Engineer: The target is large ribosomal subunit protein uL23 from Syntrophus aciditrophicus: MTELHQIVKRMLVTEKSTLEKDEKNKYYFEVDRRANKIEIRKAVERLLKVTVDDVHVINIKGKKKRTGRIIGKRRDWKKAVVTLAQGNTIDIYHGV

The starting binder is an antibody Fv: VH: EVKLQQSGAELARPGTSVKLSCKASGYIFDIQSMQWIKQRPGQGLEWIGAVNPLKGKTRFSQKFKGKATLTADKSSSTAYMQLSSLSSEDSAVYFCARQGLSTSKDSHFAFDYWGQGTSVTVSA VL: DIVMTQSQKFMSTSIGDRVSITCKASQNTDGNTAWYQQKPGQSPKLLIYSASKRHTGVPDRFIGSESGTDFTLTISNMQSEDLADYFCQQSTSSSSAFGAGTKLELK

Predicted starting complex, target first:
Amino acid sequence: MTELHQIVKRMLVTEKSTLEKDEKNKYYFEVDRRANKIEIRKAVERLLKVTVDDVHVINIKGKKKRTGRIIGKRRDWKKAVVTLAQGNTIDIYHGV
Amino acid sequence: EVKLQQSGAELARPGTSVKLSCKASGYIFDIQSMQWIKQRPGQGLEWIGAVNPLKGKTRFSQKFKGKATLTADKSSSTAYMQLSSLSSEDSAVYFCARQGLSTSKDSHFAFDYWGQGTSVTVSA
Amino acid sequence: DIVMTQSQKFMSTSIGDRVSITCKASQNTDGNTAWYQQKPGQSPKLLIYSASKRHTGVPDRFIGSESGTDFTLTISNMQSEDLADYFCQQSTSSSSAFGAGTKLELK
């Protein structure tokens, strides 16, 4: 738990996540594969200075990838769906 | 720990372009805008503009429209500023800085972390 | 655009003094005012945001205040490491402007 930004890596933005942010106050993040819900909650609350109601995690399998004769696999990753407590929002469309 | 690491000093000829970089670490790059500031020797701070890394949208001070181009690369957590049609007036130190995150609990538009600055010298 | 005016370019002070640096906005800033410290050869450092809130790690002797469009950075019990340039700033989601700066010097 020494480096919170290693737990919460980036925000994920899709049509679905945008609707759920606006309607249900849910935010989607890519997180460390080894992080549990408790670590993710603490990281989001500290990094973004908000109160979290719920964290749901989803493990995403990496897609297989071909480069010439070599077949590889993209890295597995973890998605977190974070619901912020009522009255807590993040202004991510700030100014633009 | 939040860190903004800027590219090295630039020496350029009038009429050319330079591209400066600002690599961010220690925070979620996508959710806070990156700001660019000019400071000529012995002078004050001039705001150039901002880029939102999430969508790539930009804003500029009127003085720098047409002079500066701002971009961001989310995959490398790096923001870029290109200065075009360089003249001696463009010789300065250029900083990148992160704008604070506003939430329902705290409104924060100040620049809370700054890069070390990149010196650009334009000489004939 | 909002213009931020720091009318004094230089201020002389002594160690241990209470010194106040002023900044005037051309229009209402809605409290979106900041103060920065810059020493020679260094990047600016954020001291105060939202007119009166101290940034993390800023000593208690730095006090930000506002009255209408007048903004003040007060340093109580001035220390030698506080000799620097000070800039006020108005910043919003869409624009930003800095004052011209005030340099604190020893008397």
């Amino acid at each position: 738990m020494t480096e919170l930004h290693q737990i919460v890596k980036r925000m994920l933005v899709t049509e679905k996540s945008t609707l759920e942010k606006d309607e249900k106050n849910k935010y989607y993040f890519e997180v460390d594969r080894r992080a549990n819900k408790i670590e993710i909650r603490k990281a989001v609350e500290r990094l973004l200075k908000v109160t979290v109601d719920d964290v749901h995690v989803i493990n995403i399998k990496g897609k297989k990838k071909r480069t010439g004769r070599i077949i590889g696999k993209r890295r597995d990753w973890k998605k977190a769906v974070v619901t912020l407590a009522q009255g807590n929002t993040i202004d991510i469309y700030h100014g633009v | 720990e939040v860190k903004l690491q800027q590219s090295g000093a630039e020496l350029a000829r009038p009429g050319t372009s330079v591209k400066l970089s600002c690599k961010a670490s220690g925070y979620i790059f996508d959710i806070q805008s990156m700001q660019w500031i000019k400071q000529r020797p012995g002078q004050g701070l001039e705001w150039i503009g901002a880029v939102n890394p999430l969508k790539g949208k930009t804003r500029f001070s009127q003085k720098f429209k047409g002079k500066a181009t701002l971009t961001a690369d989310k995959s490398s957590s790096t923001a870029y500023m290109q200065l075009s049609s360089l003249s001696s007036e463009d010789s300065a130190v250029y900083f990148c800085a992160r704008q604070g995150l506003s939430t329902s609990k705290d409104s924060h538009f100040a620049f809370d972390y700054w890069g070390q600055g990149t010196s650009v010298t334009v000489s004939a | 655009d909002i213009v931020m005016t720091q009318s004094q370019k230089f201020m002389s002070t002594s160690i241990g003094d209470r010194v106040s640096i002023t900044c005037k906005a051309s229009q209402n800033t809605d409290g979106n005012t900041a103060w920065y410290q810059q020493k020679p050869g260094q990047s600016p450092k954020l001291l105060i945001y939202s007119a009166s809130k101290r940034h993390t790690g800023v000593p208690d002797r730095f006090i930000g205040s506002e009255s209408g469009t007048d903004f003040t950075l007060t340093i109580s019990n001035m220390q030698s490491e506080d000799l620097a340039d000070y800039f006020c700033q108005q910043s919003t989601s869409s624009s930003s402007a800095f004052g011209a700066g005030t340099k604190l010097e020893l008397k």

Where does it sit?

Analyst: Every structure and binding effect here is predicted, and no binder has been made or tested. Numbering is sequential along each chain. Heavy CDR-H1 covers a largely hydrophobic patch including target V8, M11, F29 and L48. CDR-H3 runs along the target's loop from G87 to H94, while CDR-H2 and light S93 meet the chain's end. Each step is compared with the baseline, the best design so far.

Engineer: What would you anticipate from heavy K57W, in CDR-H2?

Analyst: Essentially no change in predicted binding, so lysine stays. Tryptophan keeps the contact with target V96 and adds Y93, but light S93 loses target H94. The gain and loss may cancel.

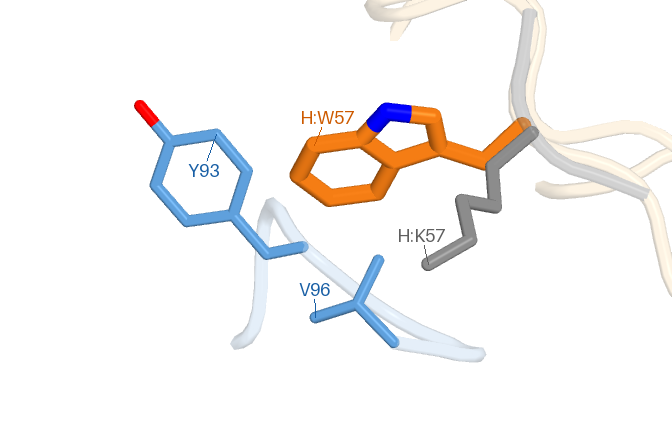
Heavy K57W beside target Y93 and V96, with the old side chain gray, the new one orange and target residues blue. Throughout, dashed lines are the polar contacts of just the one model drawn; only those that persist from model to model count as bonds in the text.

Engineer: Is heavy I31L, in CDR-H1, likely to make the binder stickier?

Analyst: No, likely unchanged, and isoleucine stays. Both isomers nestle against target M11, L48 and I92, so this greasy patch seems to accept either shape.

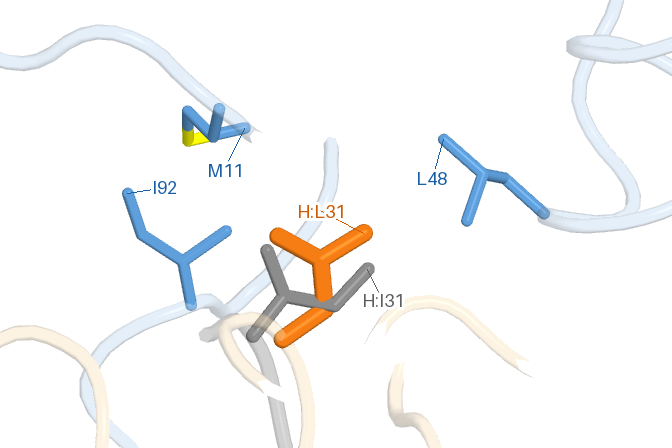
Heavy I31L with target M11, L48 and I92.

Engineer: What does heavy D30N do next door?

Analyst: It strengthens predicted binding and enters the baseline. Aspartate only grazes target R10 and M11. Asparagine settles against both and hydrogen-bonds to the M11 backbone. Its amide can donate a hydrogen bond, which a charged aspartate cannot, and that may explain the gain.

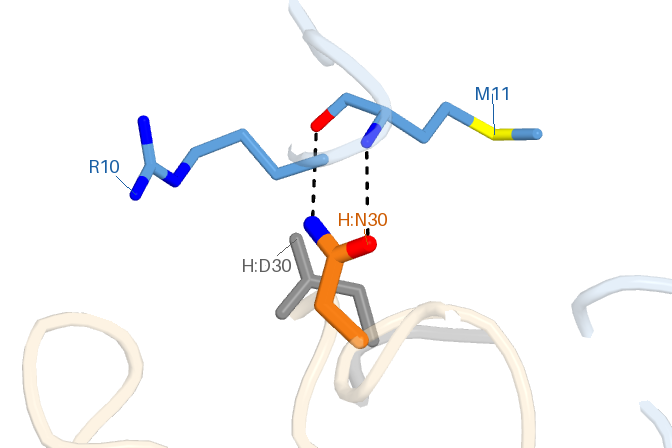
Heavy D30N with target R10 and M11.

Engineer: Good or bad for binding: light S94L, in CDR-L3?

Analyst: Neither, by prediction, so it is dropped. Serine has no consistent target contact, and leucine merely brushes target V96, probably burying too little surface to matter.

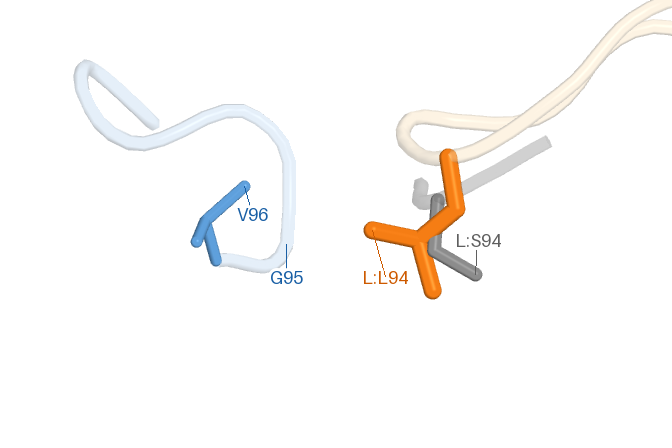
Light S94L with target G95 and V96.

Engineer: What outcome would you expect from heavy N52F, in CDR-H2?

Analyst: A predicted improvement, and it joins the baseline. Phenylalanine gives up asparagine's hydrogen bond to the target I92 backbone but still rests against V96, while heavy L54 shifts from target I92 to Y93. The ring may cover the target's hydrophobic tail well enough to outweigh the lost bond.

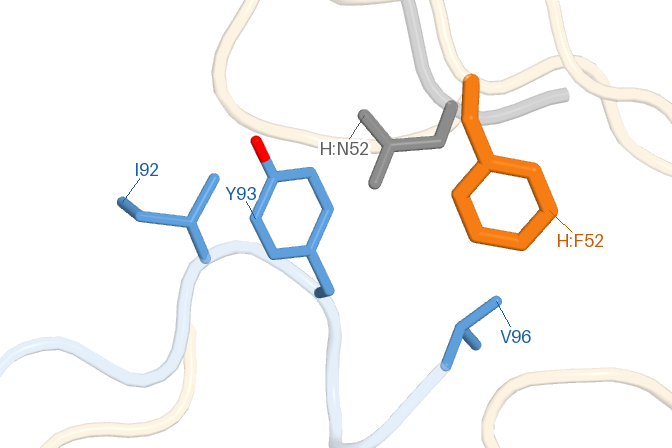
Heavy N52F with target I92, Y93 and V96.

Engineer: Should heavy I28W, in CDR-H1, make it stickier?

Analyst: No, likely less sticky, so isoleucine remains. It touches target V8, R10 and L47. Tryptophan adds F29, L48 and hydrogen bonds to the V8 and K9 backbone, and heavy D106 gains a salt bridge with target K49. However, heavy N30 loses target R10, heavy L101 loses target L48, and other CDR-H3 contacts shift. The large ring may win its contacts by unsettling the surrounding fit.

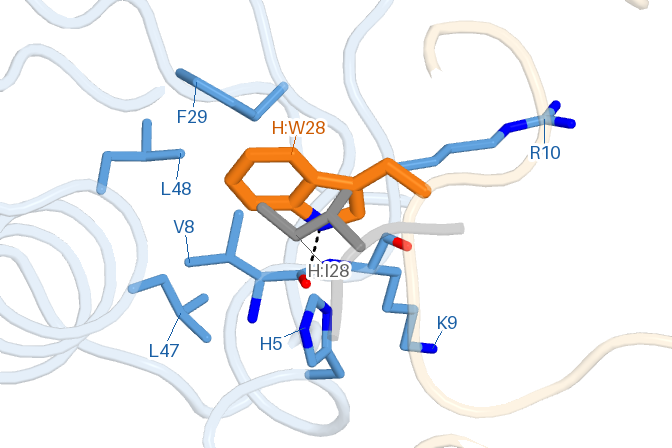
Heavy I28W with target residues including V8, K9, R10, F29 and L48.

Engineer: What does heavy S104G do in CDR-H3?

Analyst: It strengthens modelled binding and is carried forward. Serine touches target N88 and T89, and its hydroxyl bonds to the G87 and T89 backbone. Glycine retains only a main-chain hydrogen bond to T89, and heavy K105 now leans on target N88 instead of bonding to it. Lost contacts don't explain a gain, though glycine's small size and backbone freedom may help the loops fit together.

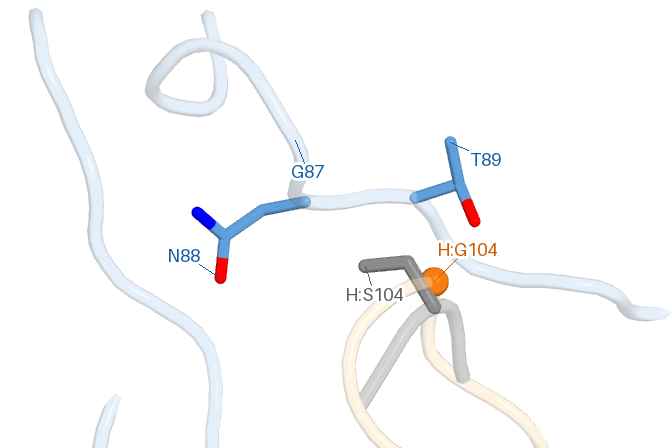
Heavy S104G with target G87, N88 and T89.

Engineer: On this baseline, is light S94L good or bad?

Analyst: Neither, in the prediction, and serine stays. Leucine now reaches target G95, where serine has no lasting contact. Heavy F52 and L54 trade target V96 and Y93 for contacts around H94, which heavy Q99 loses. The tail seems to rearrange without net benefit.

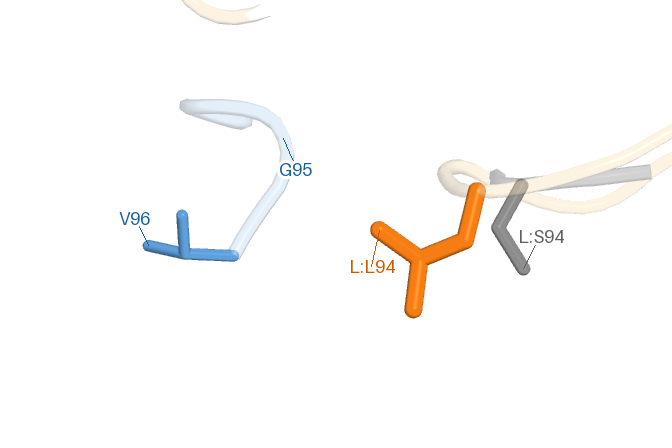
Light S94L with target G95 and V96.

Engineer: What would you anticipate from light S93P, beside it?

Analyst: Essentially no predicted change, so it is not kept. Serine touches target H94 and bonds to its backbone. Proline lacks the hydroxyl and lies against target Y93 instead, with the same heavy-chain shifts as in the previous step. That hydrogen bond appears replaceable.

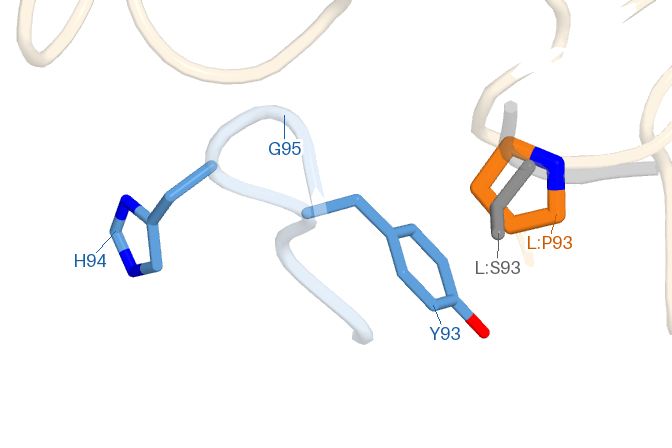
Light S93P with target Y93, H94 and G95.

Engineer: Is heavy I31F likely to make it stickier?

Analyst: No, likely far less sticky, and the baseline stands. Isoleucine fits among target M11, L48 and I92, whereas phenylalanine leaves the binder without a reliable modelled position. Since leucine is tolerated, the rigid ring is probably too bulky.

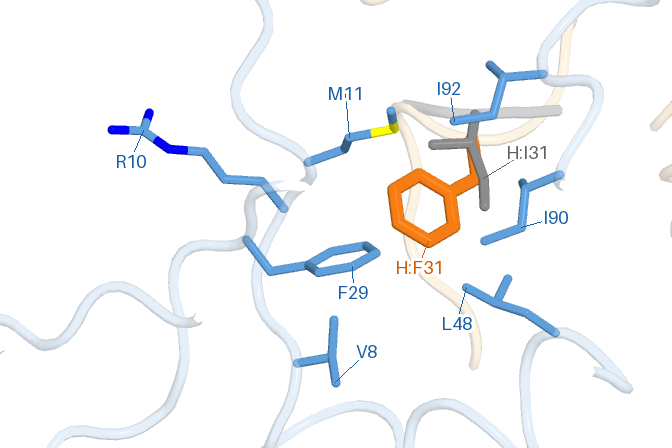
Heavy I31F with target residues including M11, L48 and I92.

Engineer: What does heavy N30I do to binding?

Analyst: It weakens predicted binding sharply and is discarded. Asparagine lies against target R10 and bonds to the M11 backbone, a bond isoleucine's side chain cannot make. No dependable arrangement emerges, so that explanation is only an inference.

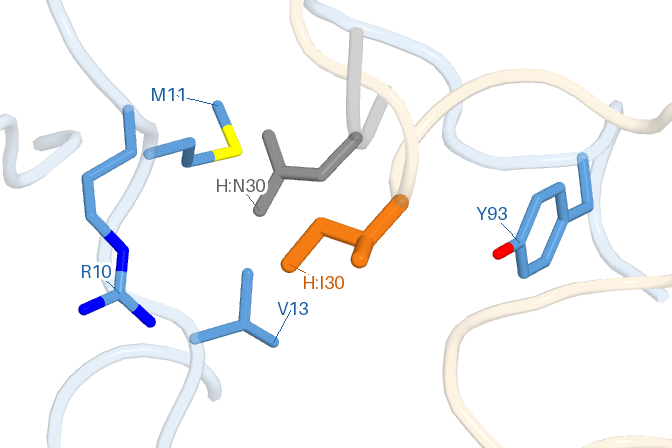
Heavy N30I with target R10, M11, V13 and Y93.

Engineer: Good or bad: heavy I28T?

Analyst: Bad, by prediction, so isoleucine stays. In this baseline it reaches target V8, R10, F29, L47 and L48. Threonine holds only V8 and R10, adding a hydrogen bond to the V8 backbone. A polar group may be a poor match for this hydrophobic patch.

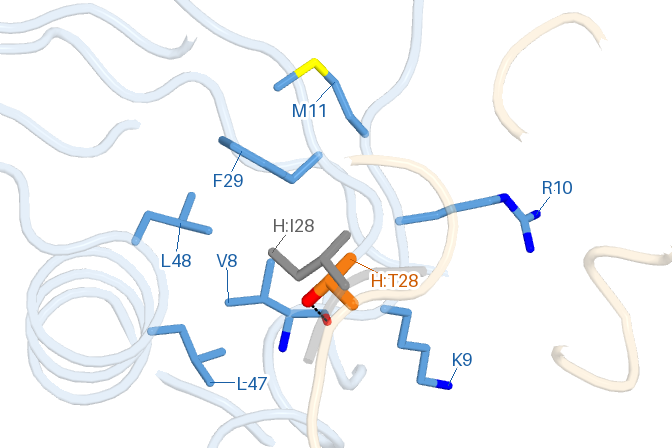
Heavy I28T with target residues including V8, R10, F29, L47 and L48.

Engineer: What would you expect from heavy S107G, in CDR-H3?

Analyst: A predicted decline, and serine is retained. Neither residue holds a contact with the target, yet heavy Q99 loses target H94 and heavy K105 loses target T51 and N88. Serine may support the loop's shape, which glycine could loosen.

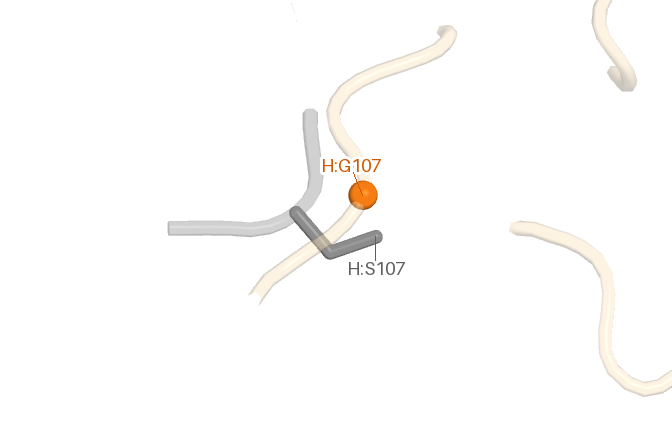
Heavy S107G, with no target residue near enough to draw.

Engineer: Is heavy G104Q likely to make it stickier?

Analyst: No, likely much less sticky, so glycine stays. Glutamine preserves the main-chain bond to target T89 and adds contact with G87. But heavy I31, T103 and K105 lose target L48, V50 and T51, respectively. The order of glycine, then serine, then glutamine suggests little room for a side chain.

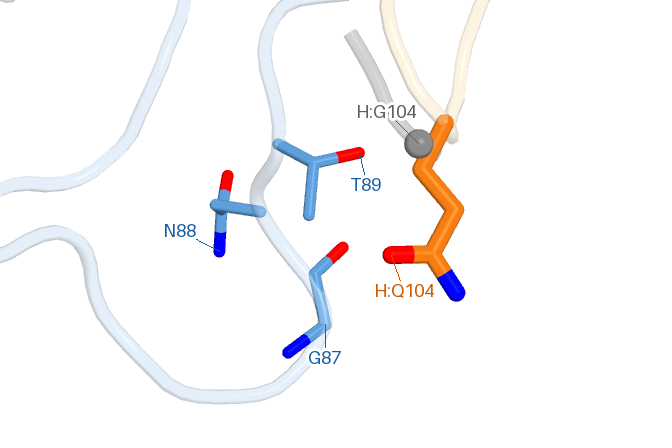
Heavy G104Q with target G87, N88 and T89.

Engineer: What does heavy N30W do?

Analyst: It greatly weakens predicted binding and is dropped. No trustworthy placement remains to compare with asparagine's hold on target R10 and M11. Tryptophan can donate a hydrogen bond, but its bulk probably prevents it from standing in for the small amide.

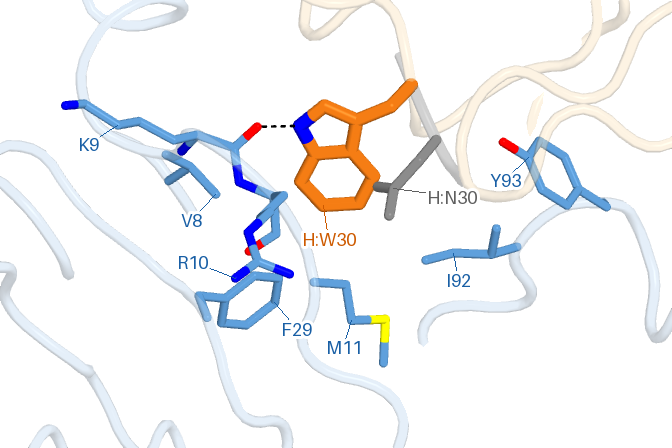
Heavy N30W with target residues including K9, R10 and M11.

Engineer: And heavy N30F, good or bad?

Analyst: Very bad, as modelled, and asparagine stays. The binder's placement is again uncertain, and phenylalanine has no polar group to offer the target M11 backbone. Even aspartate gives a modelled complex, so this position seems to need something small and polar.

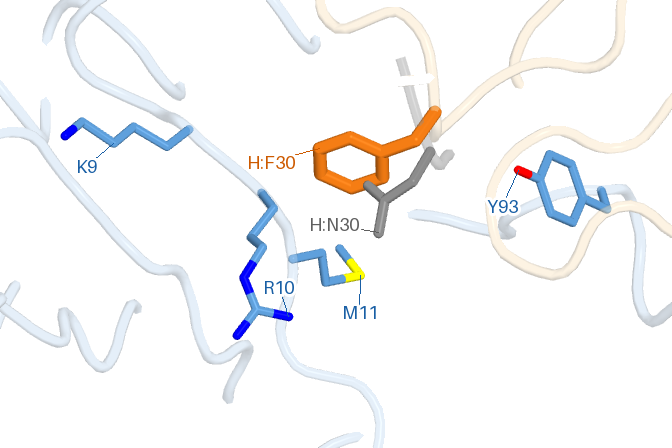
Heavy N30F with target K9, R10, M11 and Y93.

Engineer: What would you anticipate from heavy G26P, in CDR-H1?

Analyst: A decline in predicted binding, so glycine remains. It skims target H5 and L47, while proline presses on H5 alone. These contacts explain little, but proline's restricted backbone may distort the loop.

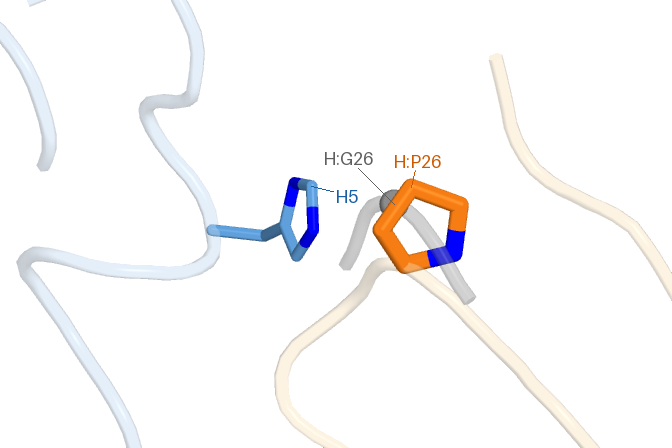
Heavy G26P with target H5.

Engineer: Is heavy I28V likely to make it stickier?

Analyst: No, likely unchanged, and isoleucine is kept. Valine retains target V8 and R10 but loses F29, L47 and L48. Similarly sized threonine loses those too and fares worse, suggesting that nonpolar character matters more here than reach.

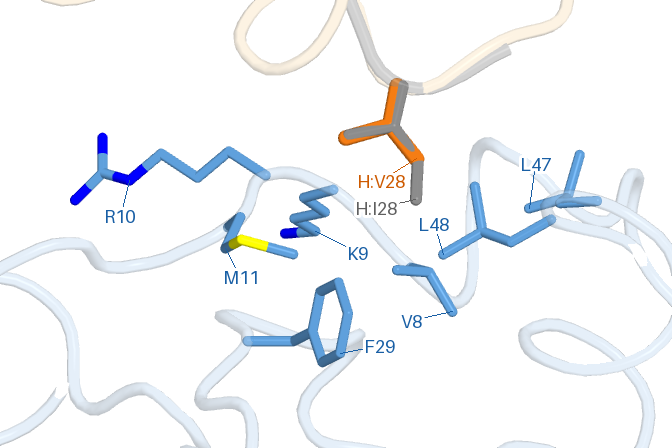
Heavy I28V with target residues including V8, R10, F29, L47 and L48.

Engineer: Which design comes out best?

Analyst: The one carrying heavy D30N, N52F and S104G. Its predicted binding is far better than the start's, with moderate confidence in the interface.

Its sequence is: VH: EVKLQQSGAELARPGTSVKLSCKASGYIFNIQSMQWIKQRPGQGLEWIGAVFPLKGKTRFSQKFKGKATLTADKSSSTAYMQLSSLSSEDSAVYFCARQGLSTGKDSHFAFDYWGQGTSVTVSA VL: DIVMTQSQKFMSTSIGDRVSITCKASQNTDGNTAWYQQKPGQSPKLLIYSASKRHTGVPDRFIGSESGTDFTLTISNMQSEDLADYFCQQSTSSSSAFGAGTKLELK

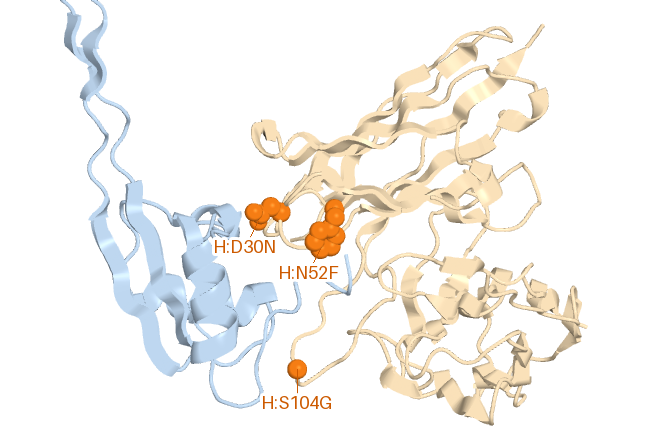
The final complex, with the target pale blue, the binder pale orange and the substituted side chains as orange spheres.

Engineer: So what does this target want from a binder?

Analyst: The predictions favor modest aliphatic side chains on the target's hydrophobic patch: isoleucine or valine at heavy 28, and isoleucine or leucine at heavy 31. Between them, heavy 30 does best as asparagine, bonding to the target M11 backbone. Phenylalanine suits heavy 52, against target Y93 and V96.

In CDR-H3, heavy L101 covers target L48 and I90, while heavy 102 to 104 make main-chain bonds along target T89 and D91. Glycine is favored at heavy 104 and serine at heavy 107. The substitutions at heavy 57 and light 93 and 94 make little predicted difference.

The predictions argue against large rings at heavy 28 or 31, threonine at heavy 28, hydrophobic residues at heavy 30, proline at heavy 26 and a long side chain at heavy 104. Added contacts appear to help only when the rest of the interface stays well seated.